The target is the dinitrogenase iron-molybdenum cofactor protein from Actinomycetaceae.

Target sequence, possibly a single domain: MKLAIPVTPDGAVDHRWGRAHNVAVVDIADDDTVSSWDVHEVSWDELHDSGTHGAHHARIVRWLRENAVEAVIVNHCGQGMVNTMQKMGLLIVWDADGDAAVCVDAAVPRIREALQGDVAAG

Starting minibinder: SPNYTDEERERIMRGLLRAAREKFPDDEESRQFLREVFEDYKAGRISAEKAFERMALLFEVFLLALMQ

Structure prediction before any mutation:
Amino acid sequence: MKLAIPVTPDGAVDHRWGRAHNVAVVDIADDDTVSSWDVHEVSWDELHDSGTHGAHHARIVRWLRENAVEAVIVNHCGQGMVNTMQKMGLLIVWDADGDAAVCVDAAVPRIREALQGDVAAG
Amino acid sequence: SPNYTDEERERIMRGLLRAAREKFPDDEESRQFLREVFEDYKAGRISAEKAFERMALLFEVFLLALMQ
Repeated sequence: MKLAIPVTPDGAVDHRWGRAHNVAVVDIADDDTVSSWDVHEVSWDELHDSGTHGAHHARIVRWLRENAVEAVIVNHCGQGMVNTMQKMGLLIVWDADGDAAVCVDAAVPRIREALQGDVAAG
Repeated sequence: SPNYTDEERERIMRGLLRAAREKFPDDEESRQFLREVFEDYKAGRISAEKAFERMALLFEVFLLALMQ
């Protein structure tokens, strides 16, 4: 499964989702191990102010789809972006802080349970 | 499909704005995002092709959320 987490150059969680400079696409294997950690220089901090909120939302939505992201791990996120990501059916893991790899490892069991619950209910 | 002319793209974008008013009457935020992308096109900030892609993507996301 594929997760997205905004990261600083030091490998910490970037507290800003919609204005992050780098976002990691993390692939989680069936055994819950990290099989890839691919940092994308999305430059949303620079692009956020270059146009309308609608344009920036569309930019983020396209990126999430292109990378087949199923869950995002964030500290905080603006309400408009929360609403949009929920409309996409994405799982949002809140209050991530500190080492991004540690935050991913802590989130995996919760994400697996939520996604398995959706399959079992369906 | 990517084979539309710019005139066809604009016609469809205007249609998406109309459909958004009918399908999302209580979701002003979603309608505002669509209008903003269309205004970027009208102001010449983006091409008809780019605006169409953005609006079609957003509209699809908003429509599918209603069908849950």

All structures and outcomes here are computed, so each verdict reflects a predicted interface and not a measured affinity.

Round 1 makes the double replacement E60W/V61E in the binder's third helix, and the calculation strongly disfavors it. In the starting design, Glu60 forms a salt bridge with the target's Arg65, while the binder's Val61 rests against target Lys87 and Met88. The variant has no reliable bound position. Losing a charge pair and putting a carboxylate into a nonpolar contact could each be costly, but their effects cannot be separated here.

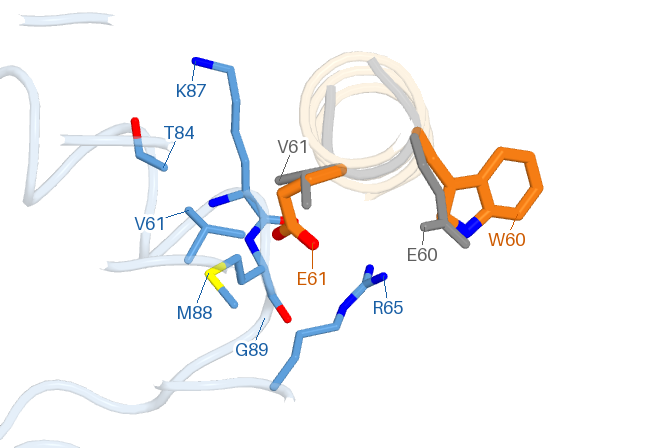
E60W/V61E overlaid on the starting pose near target Arg65, Lys87 and Met88, with old side chains in gray, new ones in orange and target residues in blue. The close-ups each come from a single predicted structure, whose polar contacts are dashed; only those that persist from model to model count as bonds in the text.

Round 2 applies D40I/F62D to the starting design and comes out far behind in the prediction. Binder Asp40 originally hydrogen-bonds to target Thr52, and binder Phe62 lies against target Lys87. Isoleucine has no side-chain group to make that bond, and aspartate lacks the ring's broad surface. Either loss might explain why the model can no longer place the binder with confidence.

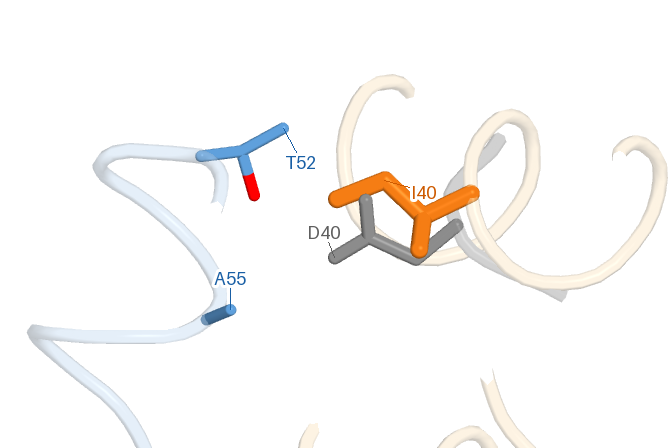
D40I superimposed on the starting pose, beside target Thr52 and Ala55.

Round 3 tries E36Q in the second helix, and predicted binding is greatly reduced. The binder's Glu36 sits against target Thr52 and hydrogen-bonds to the backbone of Gly54, near the start of a target helix. Glutamine keeps the shape but drops the charge, and no convincing complex emerges. Exposed backbone NH groups at the start of a helix often welcome a carboxylate, so an amide may be a poorer partner for this particular contact.

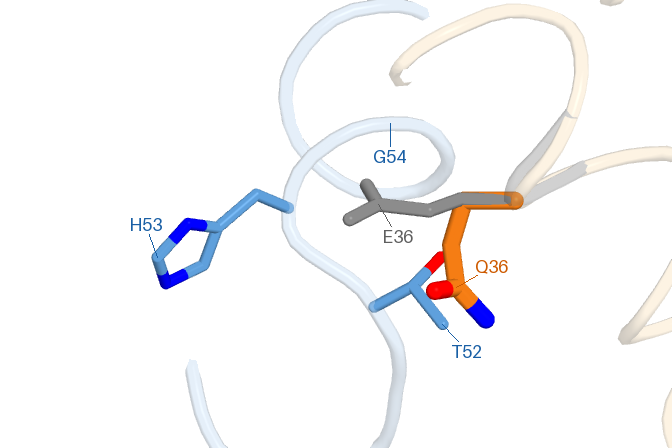
E36Q laid over the starting pose, with target Thr52, His53 and Gly54.

In round 4, F62L is predicted to be very harmful. Leucine is still hydrophobic, but it is smaller than the phenylalanine that leans on target Lys87, and the binder's placement becomes uncertain. Together with the earlier aspartate variant, this suggests that a flat ring suits the long hydrocarbon portion of that lysine.

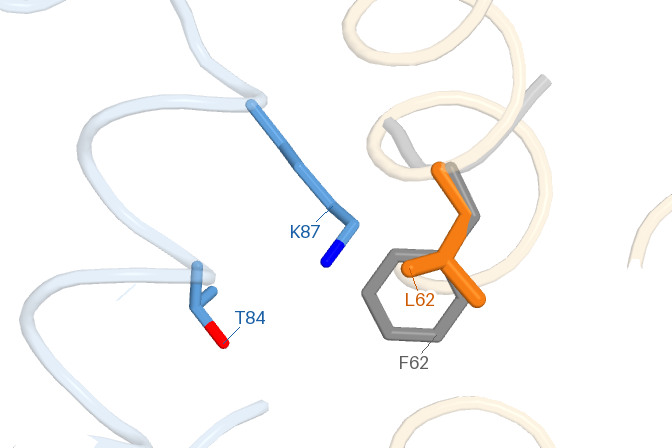
F62L on the starting pose, next to target Thr84 and Lys87.

Round 5 reverses a charge in the third helix with K50E, which is strongly favored by the calculation. Lys50 has no lasting contact with the target, whereas Glu50 forms a salt bridge with target Arg62. New contacts appear elsewhere too: binder Val37 meets target Ala55, and binder Asp40 and Arg54 hydrogen-bond to the backbones of target Thr52 and Ala55, respectively.

This target helix displays Arg59, Arg62 and Arg65, so trading a positive charge for a negative one plausibly helps the binder settle against it. The K50E design becomes the parent sequence, the best so far and the base for further replacements.

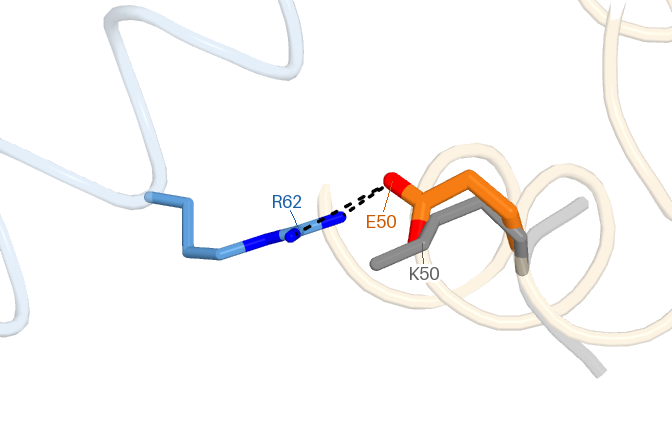
K50E and the target's Arg62.

Round 6 combines E36Q/V61I, a pair expected to reduce affinity sharply. In the parent sequence, Glu36 engages target Thr52 and Gly54, and the binder's Val61 touches target Lys87 and Met88. The variant yields no trustworthy pose. Since E36Q was already very damaging alone, this says little about whether position 61 has room for isoleucine.

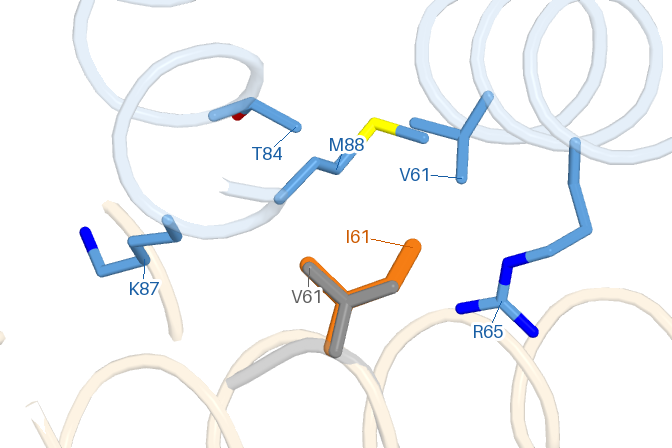
V61I overlaid on the parent's pose, among target Val61, Arg65, Thr84, Lys87 and Met88.

With F33K in round 7, the design comes out behind in the prediction. Phe33, on the binder's second helix, contacts target Gly54, His57 and Gly80. Lysine still lies along Gly54 and His57, and it adds hydrogen bonds to target Thr84 and the Gly80 backbone, while binder Glu29 gains packing against target Asn83. These contacts do not by themselves explain the setback. Phe33 stays in the parent sequence.

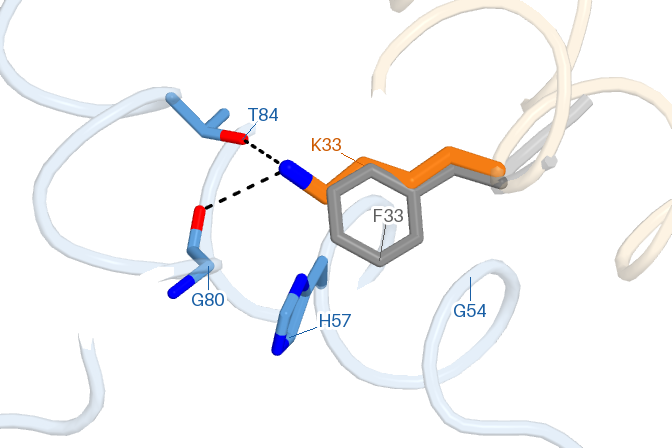
F33K with target Gly54, His57, Gly80 and Thr84.

Round 8 introduces V61F, and the calculation heavily disfavors it. The binder's compact valine fits against target Lys87 and Met88, but with phenylalanine the model finds no dependable arrangement. Crowding is a reasonable guess, since the ring needs much more room.

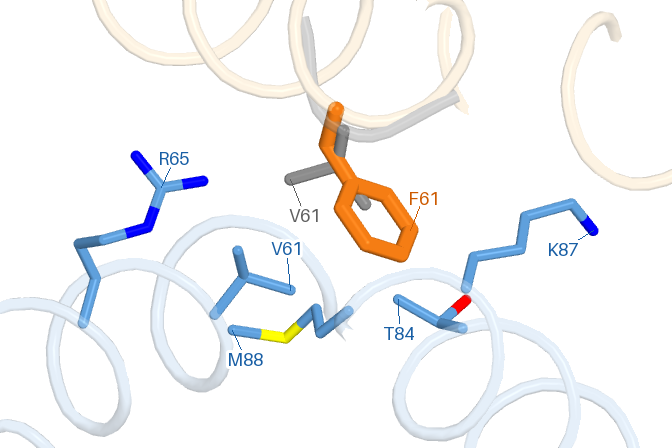
V61F superimposed on the parent's pose, surrounded by target Val61, Arg65, Thr84, Lys87 and Met88.

Round 9 shortens an acidic side chain with E29D, and predicted binding is reduced. Glu29, in the second helix, hydrogen-bonds to target Asn83. Aspartate only grazes that residue, and the contact between binder Val37 and target Ala55 also disappears. With the charge unchanged, lost reach is the likely cause.

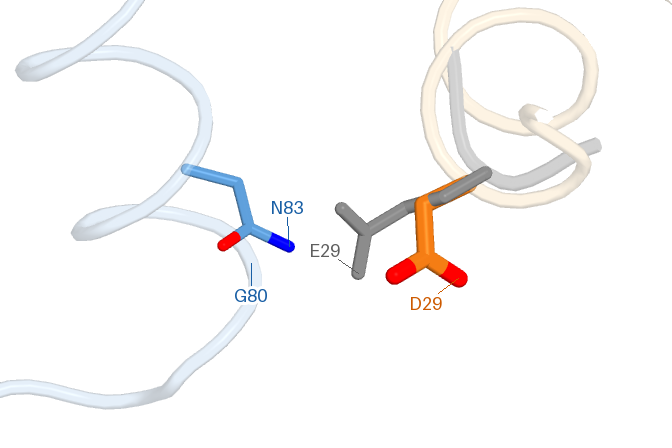
E29D near target Gly80 and Asn83.

Round 10 tests E29I at the same position, and it comes out far behind in the prediction. Isoleucine gives up the hydrogen bond to target Asn83 and makes only glancing contact with it and Gly80. Both replacements at position 29 point toward a side chain that is polar and long enough to reach its partner.

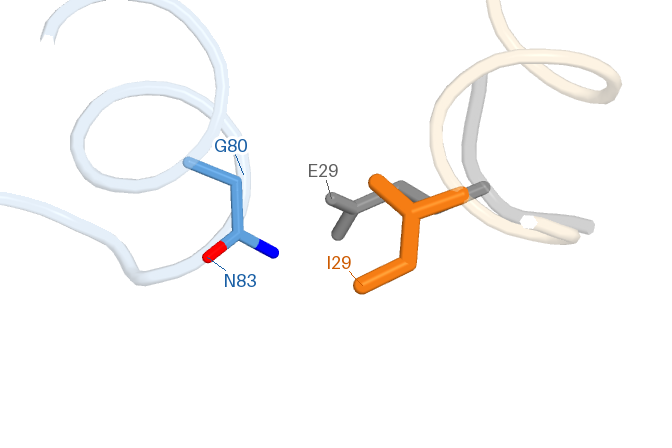
E29I alongside target Gly80 and Asn83.

Round 11 brings E36W/R54N, and predicted binding is essentially unchanged. Trp36 abandons the glutamate's bonds to target Thr52 and Gly54 and leans on His53 instead. Asn54 keeps the contact with target Ala58, trades a hydrogen bond to the Ala55 backbone for one to Arg62, and removes a positive charge from beside the target's arginines.

Elsewhere, binder Leu58 and Phe62 gain contacts, while Phe33, Val37 and Asp40 lose some. Relief of repulsion at position 54 may offset a loss at 36, or tryptophan's packing may be a fair substitute. Neither replacement is kept.

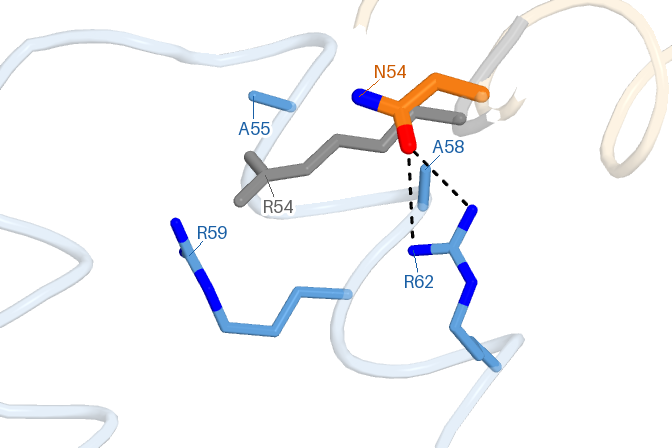
R54N with target Ala55, Ala58, Arg59 and Arg62.

In round 12, E50V is predicted to be very harmful. Valine loses the salt bridge to target Arg62 and finds no stable partner of its own. Binder Val37 and Arg54 also lose the contacts with target Ala55 that arrived with Glu50. The gain in round 5 therefore seems to depend on adding the acid, beyond simply removing the lysine.

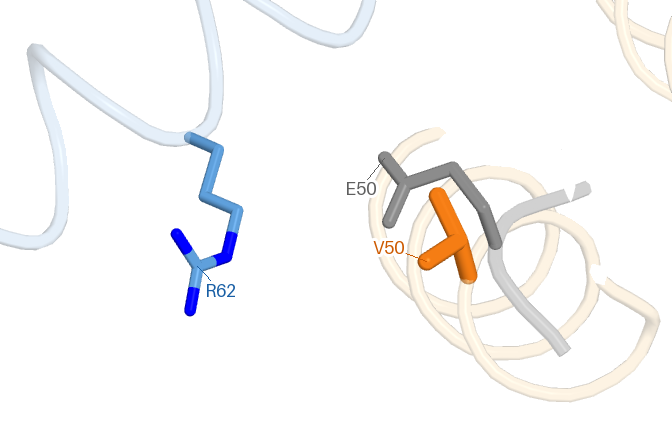
E50V shown with target Arg62.

Round 13 places A65E near the end of the third helix, where it is expected to reduce affinity greatly. The binder's Ala65 nestles against target Lys87. A glutamate could in principle pair with that lysine, yet the variant cannot be positioned confidently. The spot may be too tight for a larger, charged side chain.

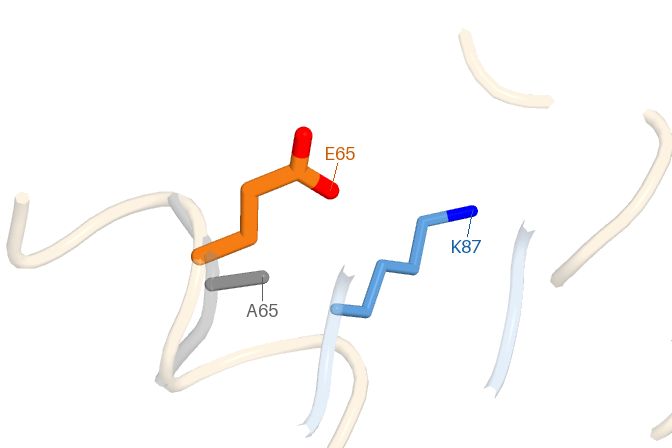
A65E beside target Lys87.

Round 14 changes a binder loop with R45M and is disfavored by the calculation. Arg45 only brushes target Ser50, Gly51 and Thr52, and methionine retains just a faint contact with Ser50. Such marginal contacts offer no clear explanation, and the arginine stays.

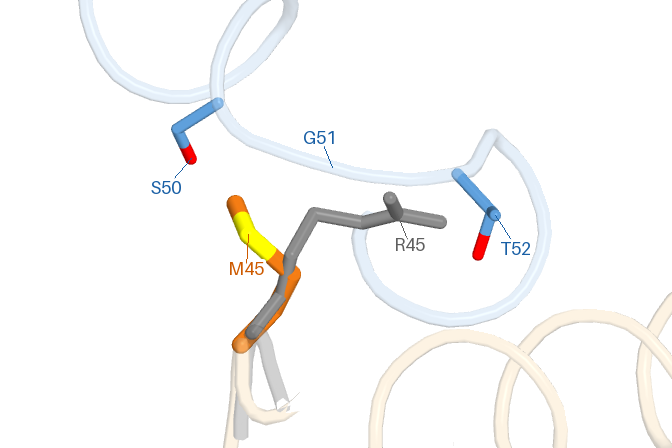
R45M near target Ser50, Gly51 and Thr52.

With L58F in round 15, predicted binding falls steeply. The binder's Leu58 sits against target Ala58, and the phenylalanine version has no well-defined bound structure. A small alanine lets a neighboring helix approach closely, so a bulkier ring opposite it may push the two surfaces apart.

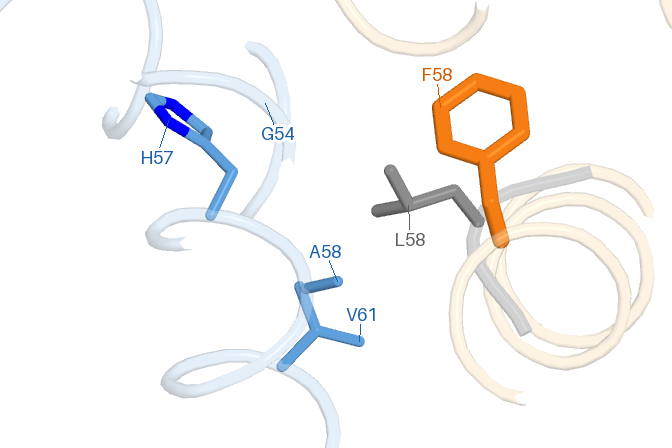
L58F laid over the parent's pose, facing target Gly54, His57, Ala58 and Val61.

Round 16 makes the replacement R54L, which is expected to enhance affinity. The binder's Arg54 touches target Ala58 and hydrogen-bonds to the Ala55 backbone, but it also holds a positive charge close to target Arg59 and Arg62. Leucine gives up the hydrogen bond and packs against Ala58 and both arginines, while binder Glu50 gains a salt bridge to Arg59.

Arginine has a hydrocarbon stem beneath its charged tip, and leucine probably benefits from that surface without the repulsion. R54L joins K50E in the parent sequence.

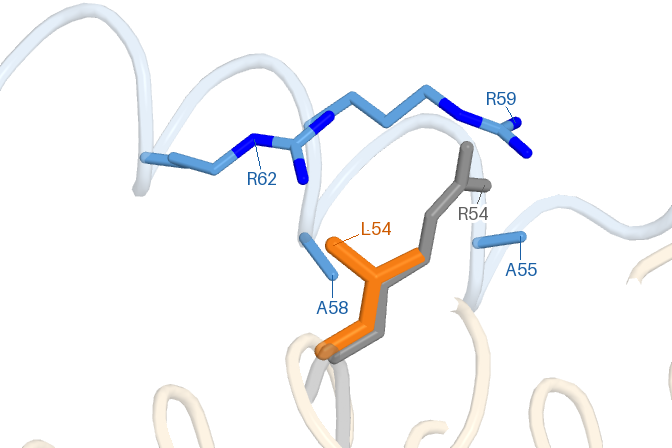
R54L among target Ala55, Ala58, Arg59 and Arg62.

Round 17 pairs F33K/E36D and comes out ahead in the prediction. Like the phenylalanine it replaces, Lys33 lies against target Gly54 and His57, and it again hydrogen-bonds to Thr84 and the Gly80 backbone. Asp36 preserves the glutamate's charge and its contacts with target Thr52 and Gly54 on a shorter side chain. Binder Glu29 gains packing on target Asn83, while binder Val37 loses touch with target Gly54.

F33K alone was disfavored on an earlier parent that still had Arg54, and E36D has not been tried alone, so neither can take sole credit. The lysine's value may depend on its neighbors. Both replacements are carried forward.

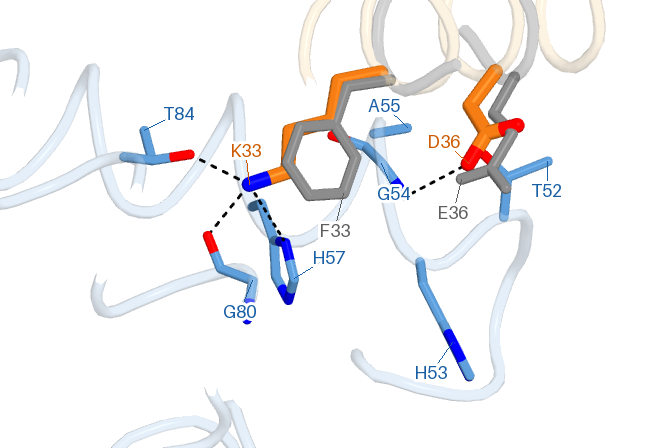
F33K/E36D with target Thr52, Gly54, His57, Gly80 and Thr84.

Round 18 removes a side chain with D40G, and predicted binding is reduced. The binder's Asp40 rests against target Gly51 and Thr52, hydrogen-bonding to the threonine's side chain and backbone. Glycine scarcely reaches Thr52. Binder Val37 and Leu54 pick up contacts with target Gly54 and Ala55, respectively, but these apparently do not make up for the lost bonds, and Asp40 is retained.

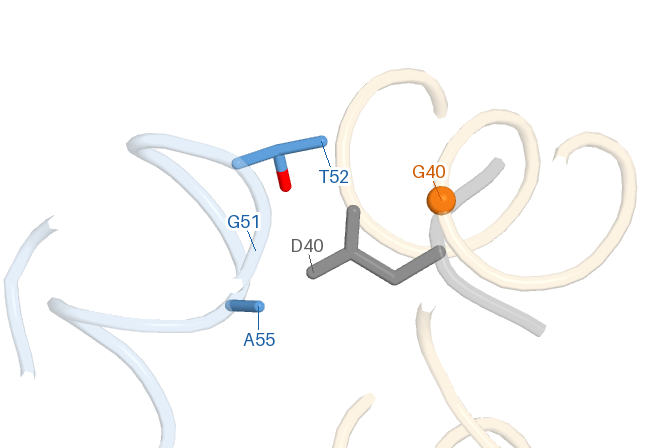
D40G next to target Gly51, Thr52 and Ala55.

The best design overall is the one from round 17. It carries F33K/E36D/K50E/R54L, has a confidently modelled interface, and comes out far ahead of the starting design in the prediction.

Final sequence: SPNYTDEERERIMRGLLRAAREKFPDDEESRQKLRDVFEDYKAGRISAEEAFELMALLFEVFLLALMQ

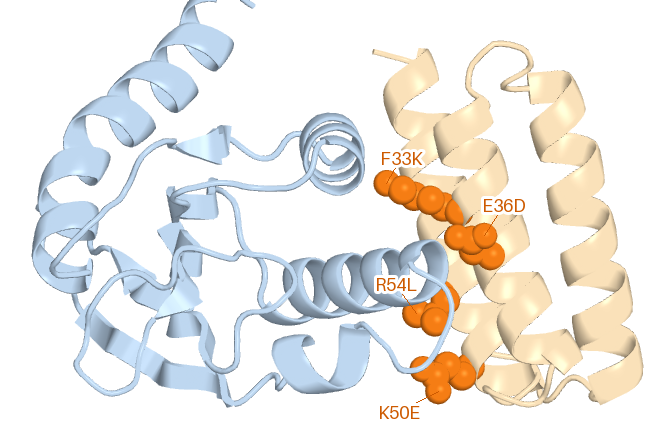
The final complex, with the target in pale blue, the binder in pale orange and the side chains of F33K/E36D/K50E/R54L as orange spheres.

Against this target, the predictions favor a binder that meets the arginine-rich helix with both acids and nonpolar side chains. On the binder's third helix, Glu50 and Glu53 pair with target Arg62, and Glu60 pairs with Arg65. Leucines at 54 and 57 lie along the arginines, and Leu58 covers target Ala58. The clearest single-replacement gains come from glutamate at 50 and leucine at 54, each displacing a positive charge. Positions 53 and 57 were never varied, so their roles rest on modelled contacts alone.

Along the second helix, the predictions favor polar side chains of suitable length. Aspartates at binder positions 36 and 40 hold the target segment from Gly51 to Gly54, and glutamate at 29 reaches target Asn83. Lysine at 33 bonds to target Gly80 and Thr84, though it is favored only in the design that also has Asp36 and Leu54.

Around target Lys87 and Met88, the calculation prefers the binder's original nonpolar set of Val61, Phe62 and Ala65, with the untested Asp27 supplying a salt bridge to the lysine from a loop. The predictions argue against putting acids into that nonpolar patch, placing aromatic bulk at binder positions 58 or 61, or giving up the ring at 62. They also discourage glutamine at 36, losing the hydrogen bonds at 29 and 40, and leaving positive charges at 50 or 54 opposite the target's arginines.